# A nanobody against a Flavobacteriales lipocalin-like protein

The surface this nanobody covers is made mostly of β-strands and their loops, with aromatic and aliphatic side chains lying among lysines and glutamates. It belongs to a lipocalin-like domain-containing protein from Flavobacteriales. All structures and binding effects here are computed, and would need experiments to confirm them.

Target sequence: MKTLFTTLSILLMAFTTNAQNTIQLSDFESIDNTSWKGTLTYTDYQSGDLETIDVSMQFKIERDKIITNIQYPYEPNKNYKGSVKIKKNGTYFGNEKVESFTEDNGEKVLVTSYRGKDNGRKANMYMTHTLTDTTYTVSKEVVYMDTKERLVRNTYNYKKIK

Starting nanobody: EVKLVESGGGLVQPGGSLRLSCAASGFTISTYIMGWYRQTPGKQRDLVADIDTDGDTDYGDSVKGRFTISRDNTKNTVYLQMNSLKPEDTAVYYCAASESYYTYDIYWGQGTQVTVSS

Predicted complex (target, then binder):
Amino acid sequence: MKTLFTTLSILLMAFTTNAQNTIQLSDFESIDNTSWKGTLTYTDYQSGDLETIDVSMQFKIERDKIITNIQYPYEPNKNYKGSVKIKKNGTYFGNEKVESFTEDNGEKVLVTSYRGKDNGRKANMYMTHTLTDTTYTVSKEVVYMDTKERLVRNTYNYKKIK
Amino acid sequence: EVKLVESGGGLVQPGGSLRLSCAASGFTISTYIMGWYRQTPGKQRDLVADIDTDGDTDYGDSVKGRFTISRDNTKNTVYLQMNSLKPEDTAVYYCAASESYYTYDIYWGQGTQVTVSS
Repeated sequence: MKTLFTTLSILLMAFTTNAQNTIQLSDFESIDNTSWKGTLTYTDYQSGDLETIDVSMQFKIERDKIITNIQYPYEPNKNYKGSVKIKKNGTYFGNEKVESFTEDNGEKVLVTSYRGKDNGRKANMYMTHTLTDTTYTVSKEVVYMDTKERLVRNTYNYKKIK
Repeated sequence: EVKLVESGGGLVQPGGSLRLSCAASGFTISTYIMGWYRQTPGKQRDLVADIDTDGDTDYGDSVKGRFTISRDNTKNTVYLQMNSLKPEDTAVYYCAASESYYTYDIYWGQGTQVTVSS
């Protein structure tokens, strides 16, 4: 009887870890001190055309934050270095709610959401981060509150270079 | 029109203080991450401080303990209190607004010059 209770406790801990809509900084340790090169593809608001531009990016993890350093070689005035913290016991990625986090066969998928505006219209934004050992994609999907119309606003598509 | 207007820059001696203000118009800052960045010639914009929608703050290592970011959502304004200023704090300081840490569409102000010199 005592042995069955101990085994059940271990199984519950494993299921809780896999099923939680939470993250922790250790989930992303593999990105520390990495360098990436790729593209940003976005839909132009006026024309509706897809535009693709070059981008490079570096990750660094310092203490409790993930630092992202982004370069746009043809628009260097847009280069910036920012950071994000995991907050509220892993339920928030910065100000973005963690909707799901999964890891399977070396692929990590993080979905977060926030409420904002896109082209002046109220919307729910969904960010999907897909990370492998060699690739990193992050896409922004816009879901307009009035029409329920969906639009992929932009996609970063990176390959690791170091 | 979305607009961020910085003010409060100027010339100050080492050890002095300045308070920067950023007034927002065309949107309400209450749902935005607000930040201060700085740039010297030939370098990229570096994070000085940010403050999220919950009031949580982050600081660049070189300014921790000397600078304080705050927000006043009722005045649609964000502030940077800069104490114990050093010559290496000399830069153009930019206000920034974003709904997310991973958006391409960051709103930037025009910048205000801070010069720390004896």

Numbering is sequential along each chain and follows no antibody scheme. Residues belong to the binder unless marked as the target's. Each variant is built on, and compared with, the working design, meaning the best so far.

## 1. E99→Y

Is E99→Y predicted to weaken binding?

Result: Yes. In CDR3, E99 hydrogen-bonds to target N95 and the backbone of target K117. Tyrosine lies against target Y114 and G116 but loses both bonds, which may explain the drop.

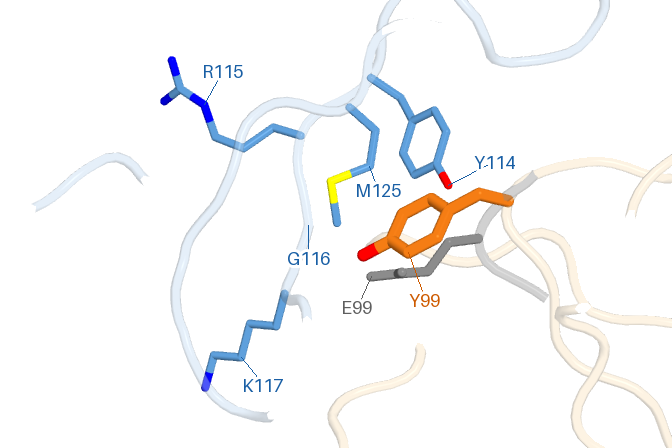
E99→Y near target Y114, G116 and K117, with the old side chain gray, the new one orange and target residues blue. These views use one predicted model apiece and draw its polar contacts as dashes; a bond that most other predictions lack is treated as absent in the text.

## 2. D58→N/Y104→R

What is the predicted outcome of D58→N/Y104→R?

Result: No meaningful shift, so neither is kept. In CDR2, N58 gives up a salt bridge to target K65 and a hydrogen bond to target S83. In CDR3, R104 leaves target L40, I53 and Y72, pairing with target E75 but approaching the positive target K78. Gains and losses may cancel.

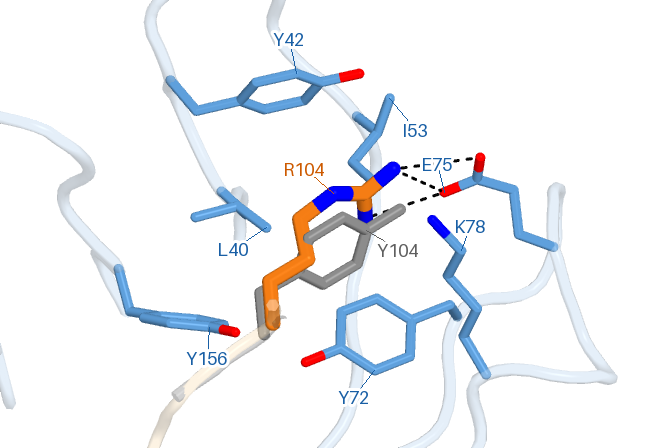
Y104→R among target Y42, Y72, E75 and K78.

## 3. D52→Q

Which is predicted to bind more tightly, the D52→Q variant or the working design?

Result: The variant, which becomes the working design. This CDR2 position loses its salt bridge to target K87 and only grazes that residue. Meanwhile, Y101 in CDR3 gains hydrogen bonds to target I66 and T68, so the benefit may be indirect.

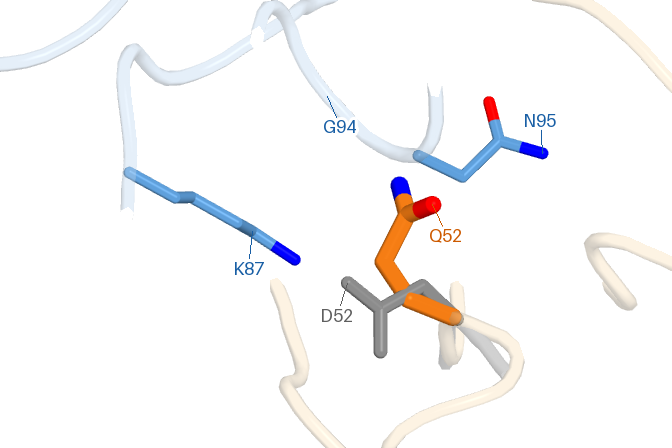
D52→Q beside target K87, G94 and N95.

## 4. D58→R

Should D58→R be avoided?

Result: Yes, predicted binding drops. Arginine trades the bonds to target K65 and S83 for contact with target G82. A long, positive side chain probably suits this lysine-rich area poorly.

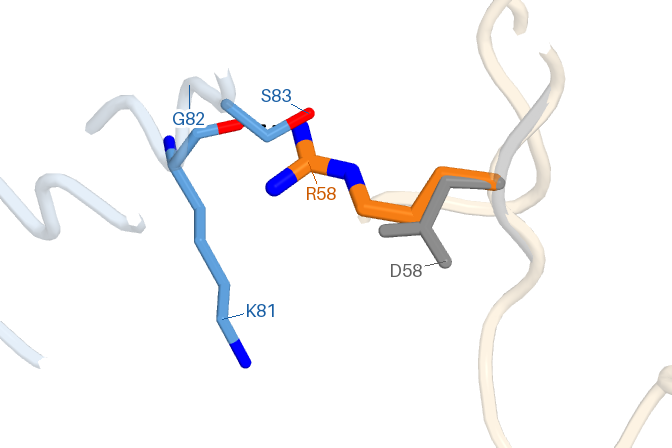
D58→R near target K81, G82 and S83, with the old binder laid onto the new pose.

## 5. Q52→K/S100→Y

Does Q52→K/S100→Y make this a weaker binder?

Result: Yes, it is predicted to be weaker. K52 brings a positive charge close to target K87. In CDR3, Y100 reaches target M127 and K140 but loses serine's hydrogen bond to target E96. Either substitution could be responsible.

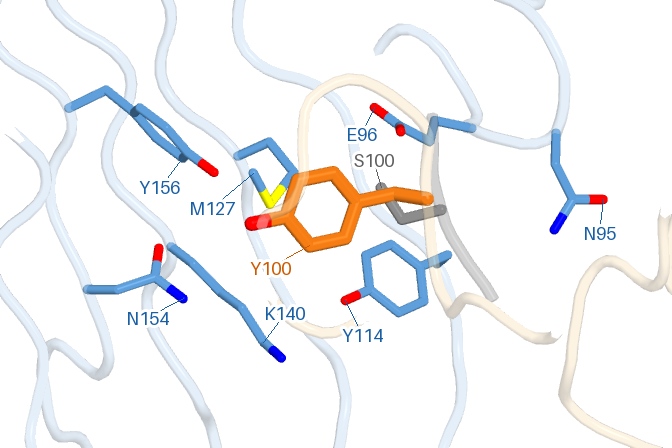
S100→Y among target E96, Y114, M127 and K140.

## 6. E99→F/Y104→I

What happens to binding with E99→F/Y104→I?

Result: A predicted reduction. F99 loses the same hydrogen bonds as Y99. The smaller I104 still meets target L40, but gives up target Y42, I53, Y72 and K78 and the hydrogen bond to target E75. Both substitutions remove polar groups, and their effects cannot be separated.

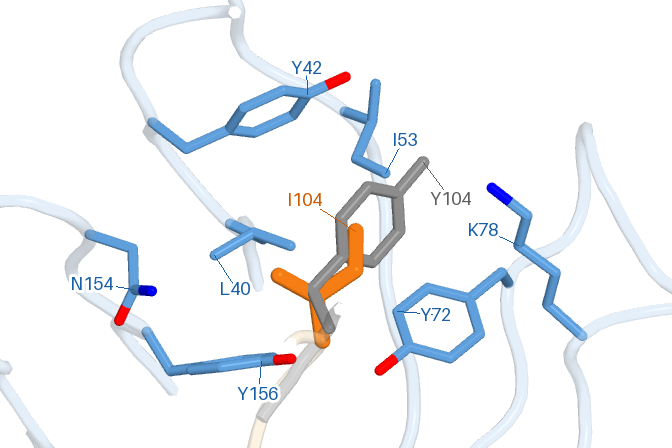
Y104→I among target L40, I53, Y72 and Y156.

## 7. D56→Q/Y101→D

Compare D56→Q/Y101→D with the working design: which binds more tightly?

Result: The working design, by a wide predicted margin. In CDR2, Q56 loses a salt bridge to target K87. D101 loses tyrosine's hydrogen bonds to target I66 and T68 and most of its packing. Placing a charge against the nonpolar target V84 probably adds to the cost.

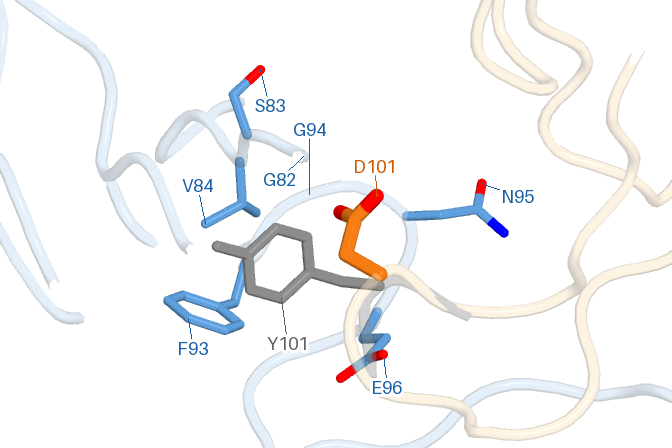
Y101→D near target V84, F93 and E96.

## 8. T53→P/Y102→F

Should T53→P/Y102→F be avoided?

Result: No, it boosts predicted binding, and both are carried forward. Position 53 in CDR2 makes little contact before or after. In CDR3, F102 keeps target T68 but exchanges target I70, H129, Y136 and V138 for target V84 and F93. Framework residues 44–46 also gain contacts with target Y80 and K81. Losing the hydroxyl may suit the ring's nonpolar neighbours, or proline may stiffen CDR2.

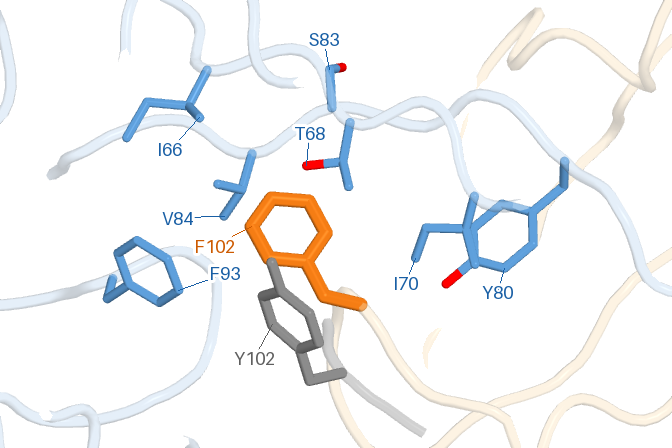
Y102→F among target T68, V84 and F93.

## 9. Q52→D/S98→G

Is Q52→D/S98→G expected to weaken binding?

Result: Yes, greatly. D52 replaces a hydrogen bond to target K87 with a salt bridge and loses contact with target N95. Position 98 has no stable contact either way, though glycine may loosen CDR3. The direction agrees with variant 3, but the contacts do not explain the size.

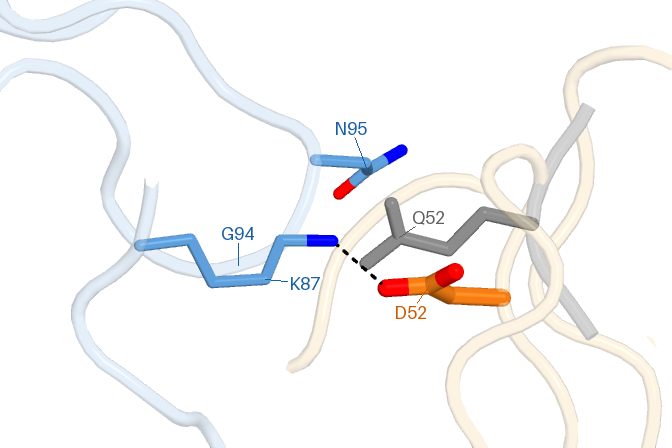
Q52→D beside target K87, G94 and N95.

## 10. D56→P

What is the computed effect of D56→P?

Result: No meaningful shift, and D56 stays. Target K87 loses both its salt bridge with D56 and its hydrogen bond with Q52, while framework Y37 regains target Y80. The bridge appears dispensable here.

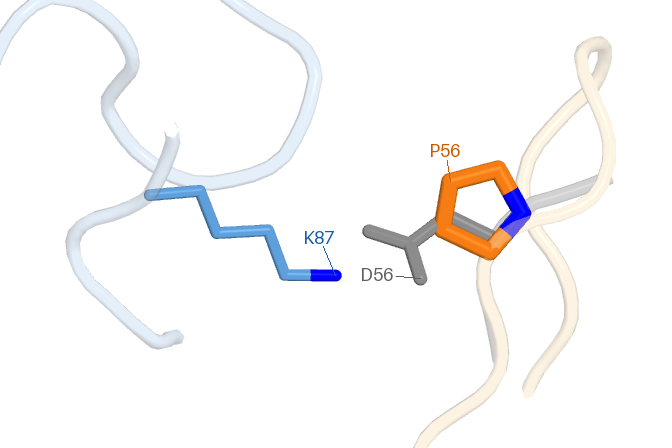
D56→P beside target K87.

## 11. F102→I

Which binds more tightly, the F102→I variant or the working design?

Result: The working design is predicted to bind far more tightly. Isoleucine leaves target T68, V84 and F93 and only brushes other residues. The backbone pairing of R45 with target K81 also disappears. A short, branched side chain apparently cannot fill the ring's place.

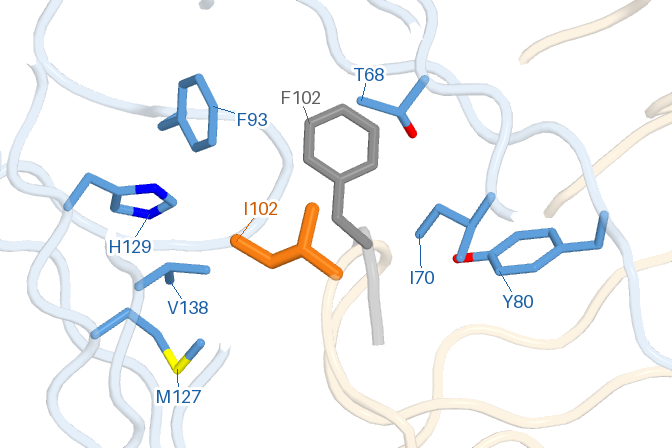
F102→I among target T68, F93, M127 and H129.

## 12. Y101→I

Is Y101→I one to avoid?

Result: Yes, modelled binding drops. Isoleucine keeps target V84 but swaps target G94 for target S83, while I33 in CDR1 loses target N95. As with aspartate, the missing tyrosine ring may matter.

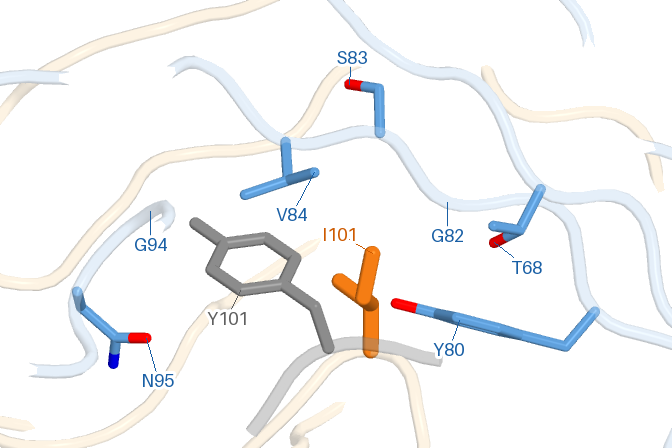
Y101→I near target S83, V84 and G94.

## 13. T31→S/D56→E

Does T31→S/D56→E weaken binding?

Result: No, predicted binding is about the same, and neither is kept. Position 31 in CDR1 makes no lasting contact in either form. E56 preserves the negative charge and the salt bridge to target K87.

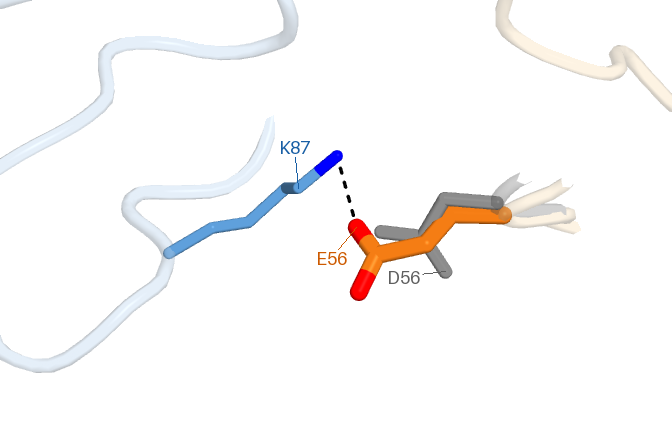
D56→E beside target K87.

## 14. I33→S/E99→V

What is the binding outcome of I33→S/E99→V?

Result: A large predicted reduction. S33 hydrogen-bonds to target N95 where isoleucine rests against it. V99 keeps target Y114 but loses the bonds to target N95 and K117, and framework contacts with target Y80 and K81 fall away. The loss fits the other substitutions at 99, although S33 may share the blame.

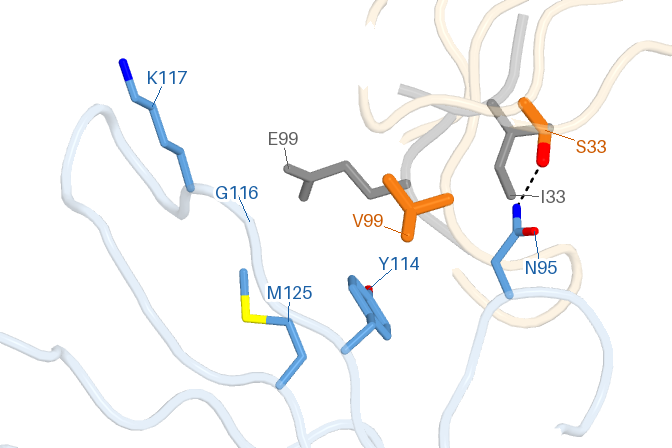
I33→S/E99→V near target N95, Y114 and K117.

## 15. Q52→S/S100→T

Compare Q52→S/S100→T with the working design: which is predicted to bind more tightly?

Result: The variant, and both substitutions are kept. S52 gives up the hydrogen bond to target K87. T100 stays against target Y114 and adds a hydrogen bond to target E96. Framework Y37, R45 and L47 gain contacts with target Y80, N79 and G82, respectively. Threonine's hydroxyl and methyl plausibly suit this mixed site, but neither substitution is tested alone.

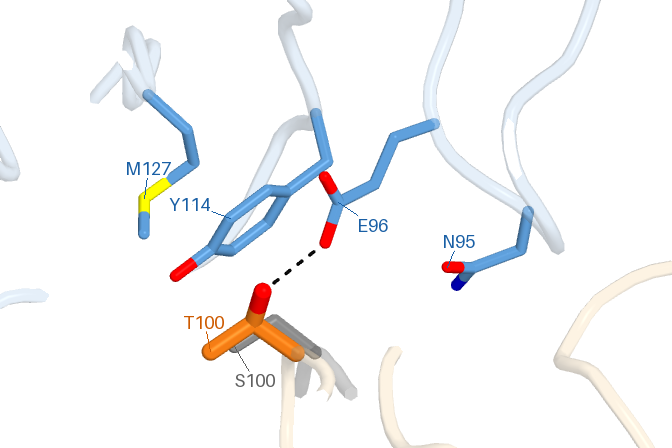
S100→T near target E96 and Y114.

## What the target wants from a binder

The best design is variant 15. It differs from the start by D52→S/T53→P/S100→T/Y102→F and is predicted to bind far better.

Final nanobody: EVKLVESGGGLVQPGGSLRLSCAASGFTISTYIMGWYRQTPGKQRDLVADISPDGDTDYGDSVKGRFTISRDNTKNTVYLQMNSLKPEDTAVYYCAASETYFTYDIYWGQGTQVTVSS

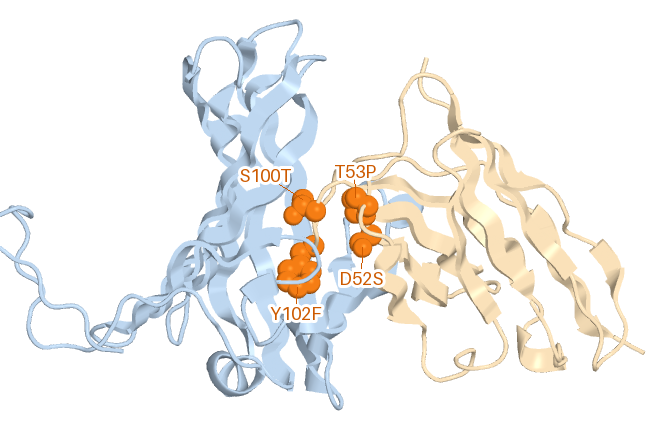
The final complex, with the target pale blue, the binder pale orange and side chains that differ from the start as orange spheres.

The predictions favor an interface carried by CDR3. Aromatic rings at 101 and 102 cover target V84 and F93, and isoleucine replaces neither. Glutamate at 99 reaches the backbone of target K117, and a small hydroxyl-bearing residue at 100 meets target E96. Y104 makes broad contact, though arginine is tolerated there alongside D58→N. The framework adds support along target N79 to G82.

In CDR2, the predictions favor a neutral polar residue at 52 and accept proline at 53, while 56 is forgiving, so a salt bridge to target K87 is no guarantee of benefit. They argue against charge at 52, arginine at 58, hydrophobic or aromatic residues at 99, and removing the ring at 101 or 102.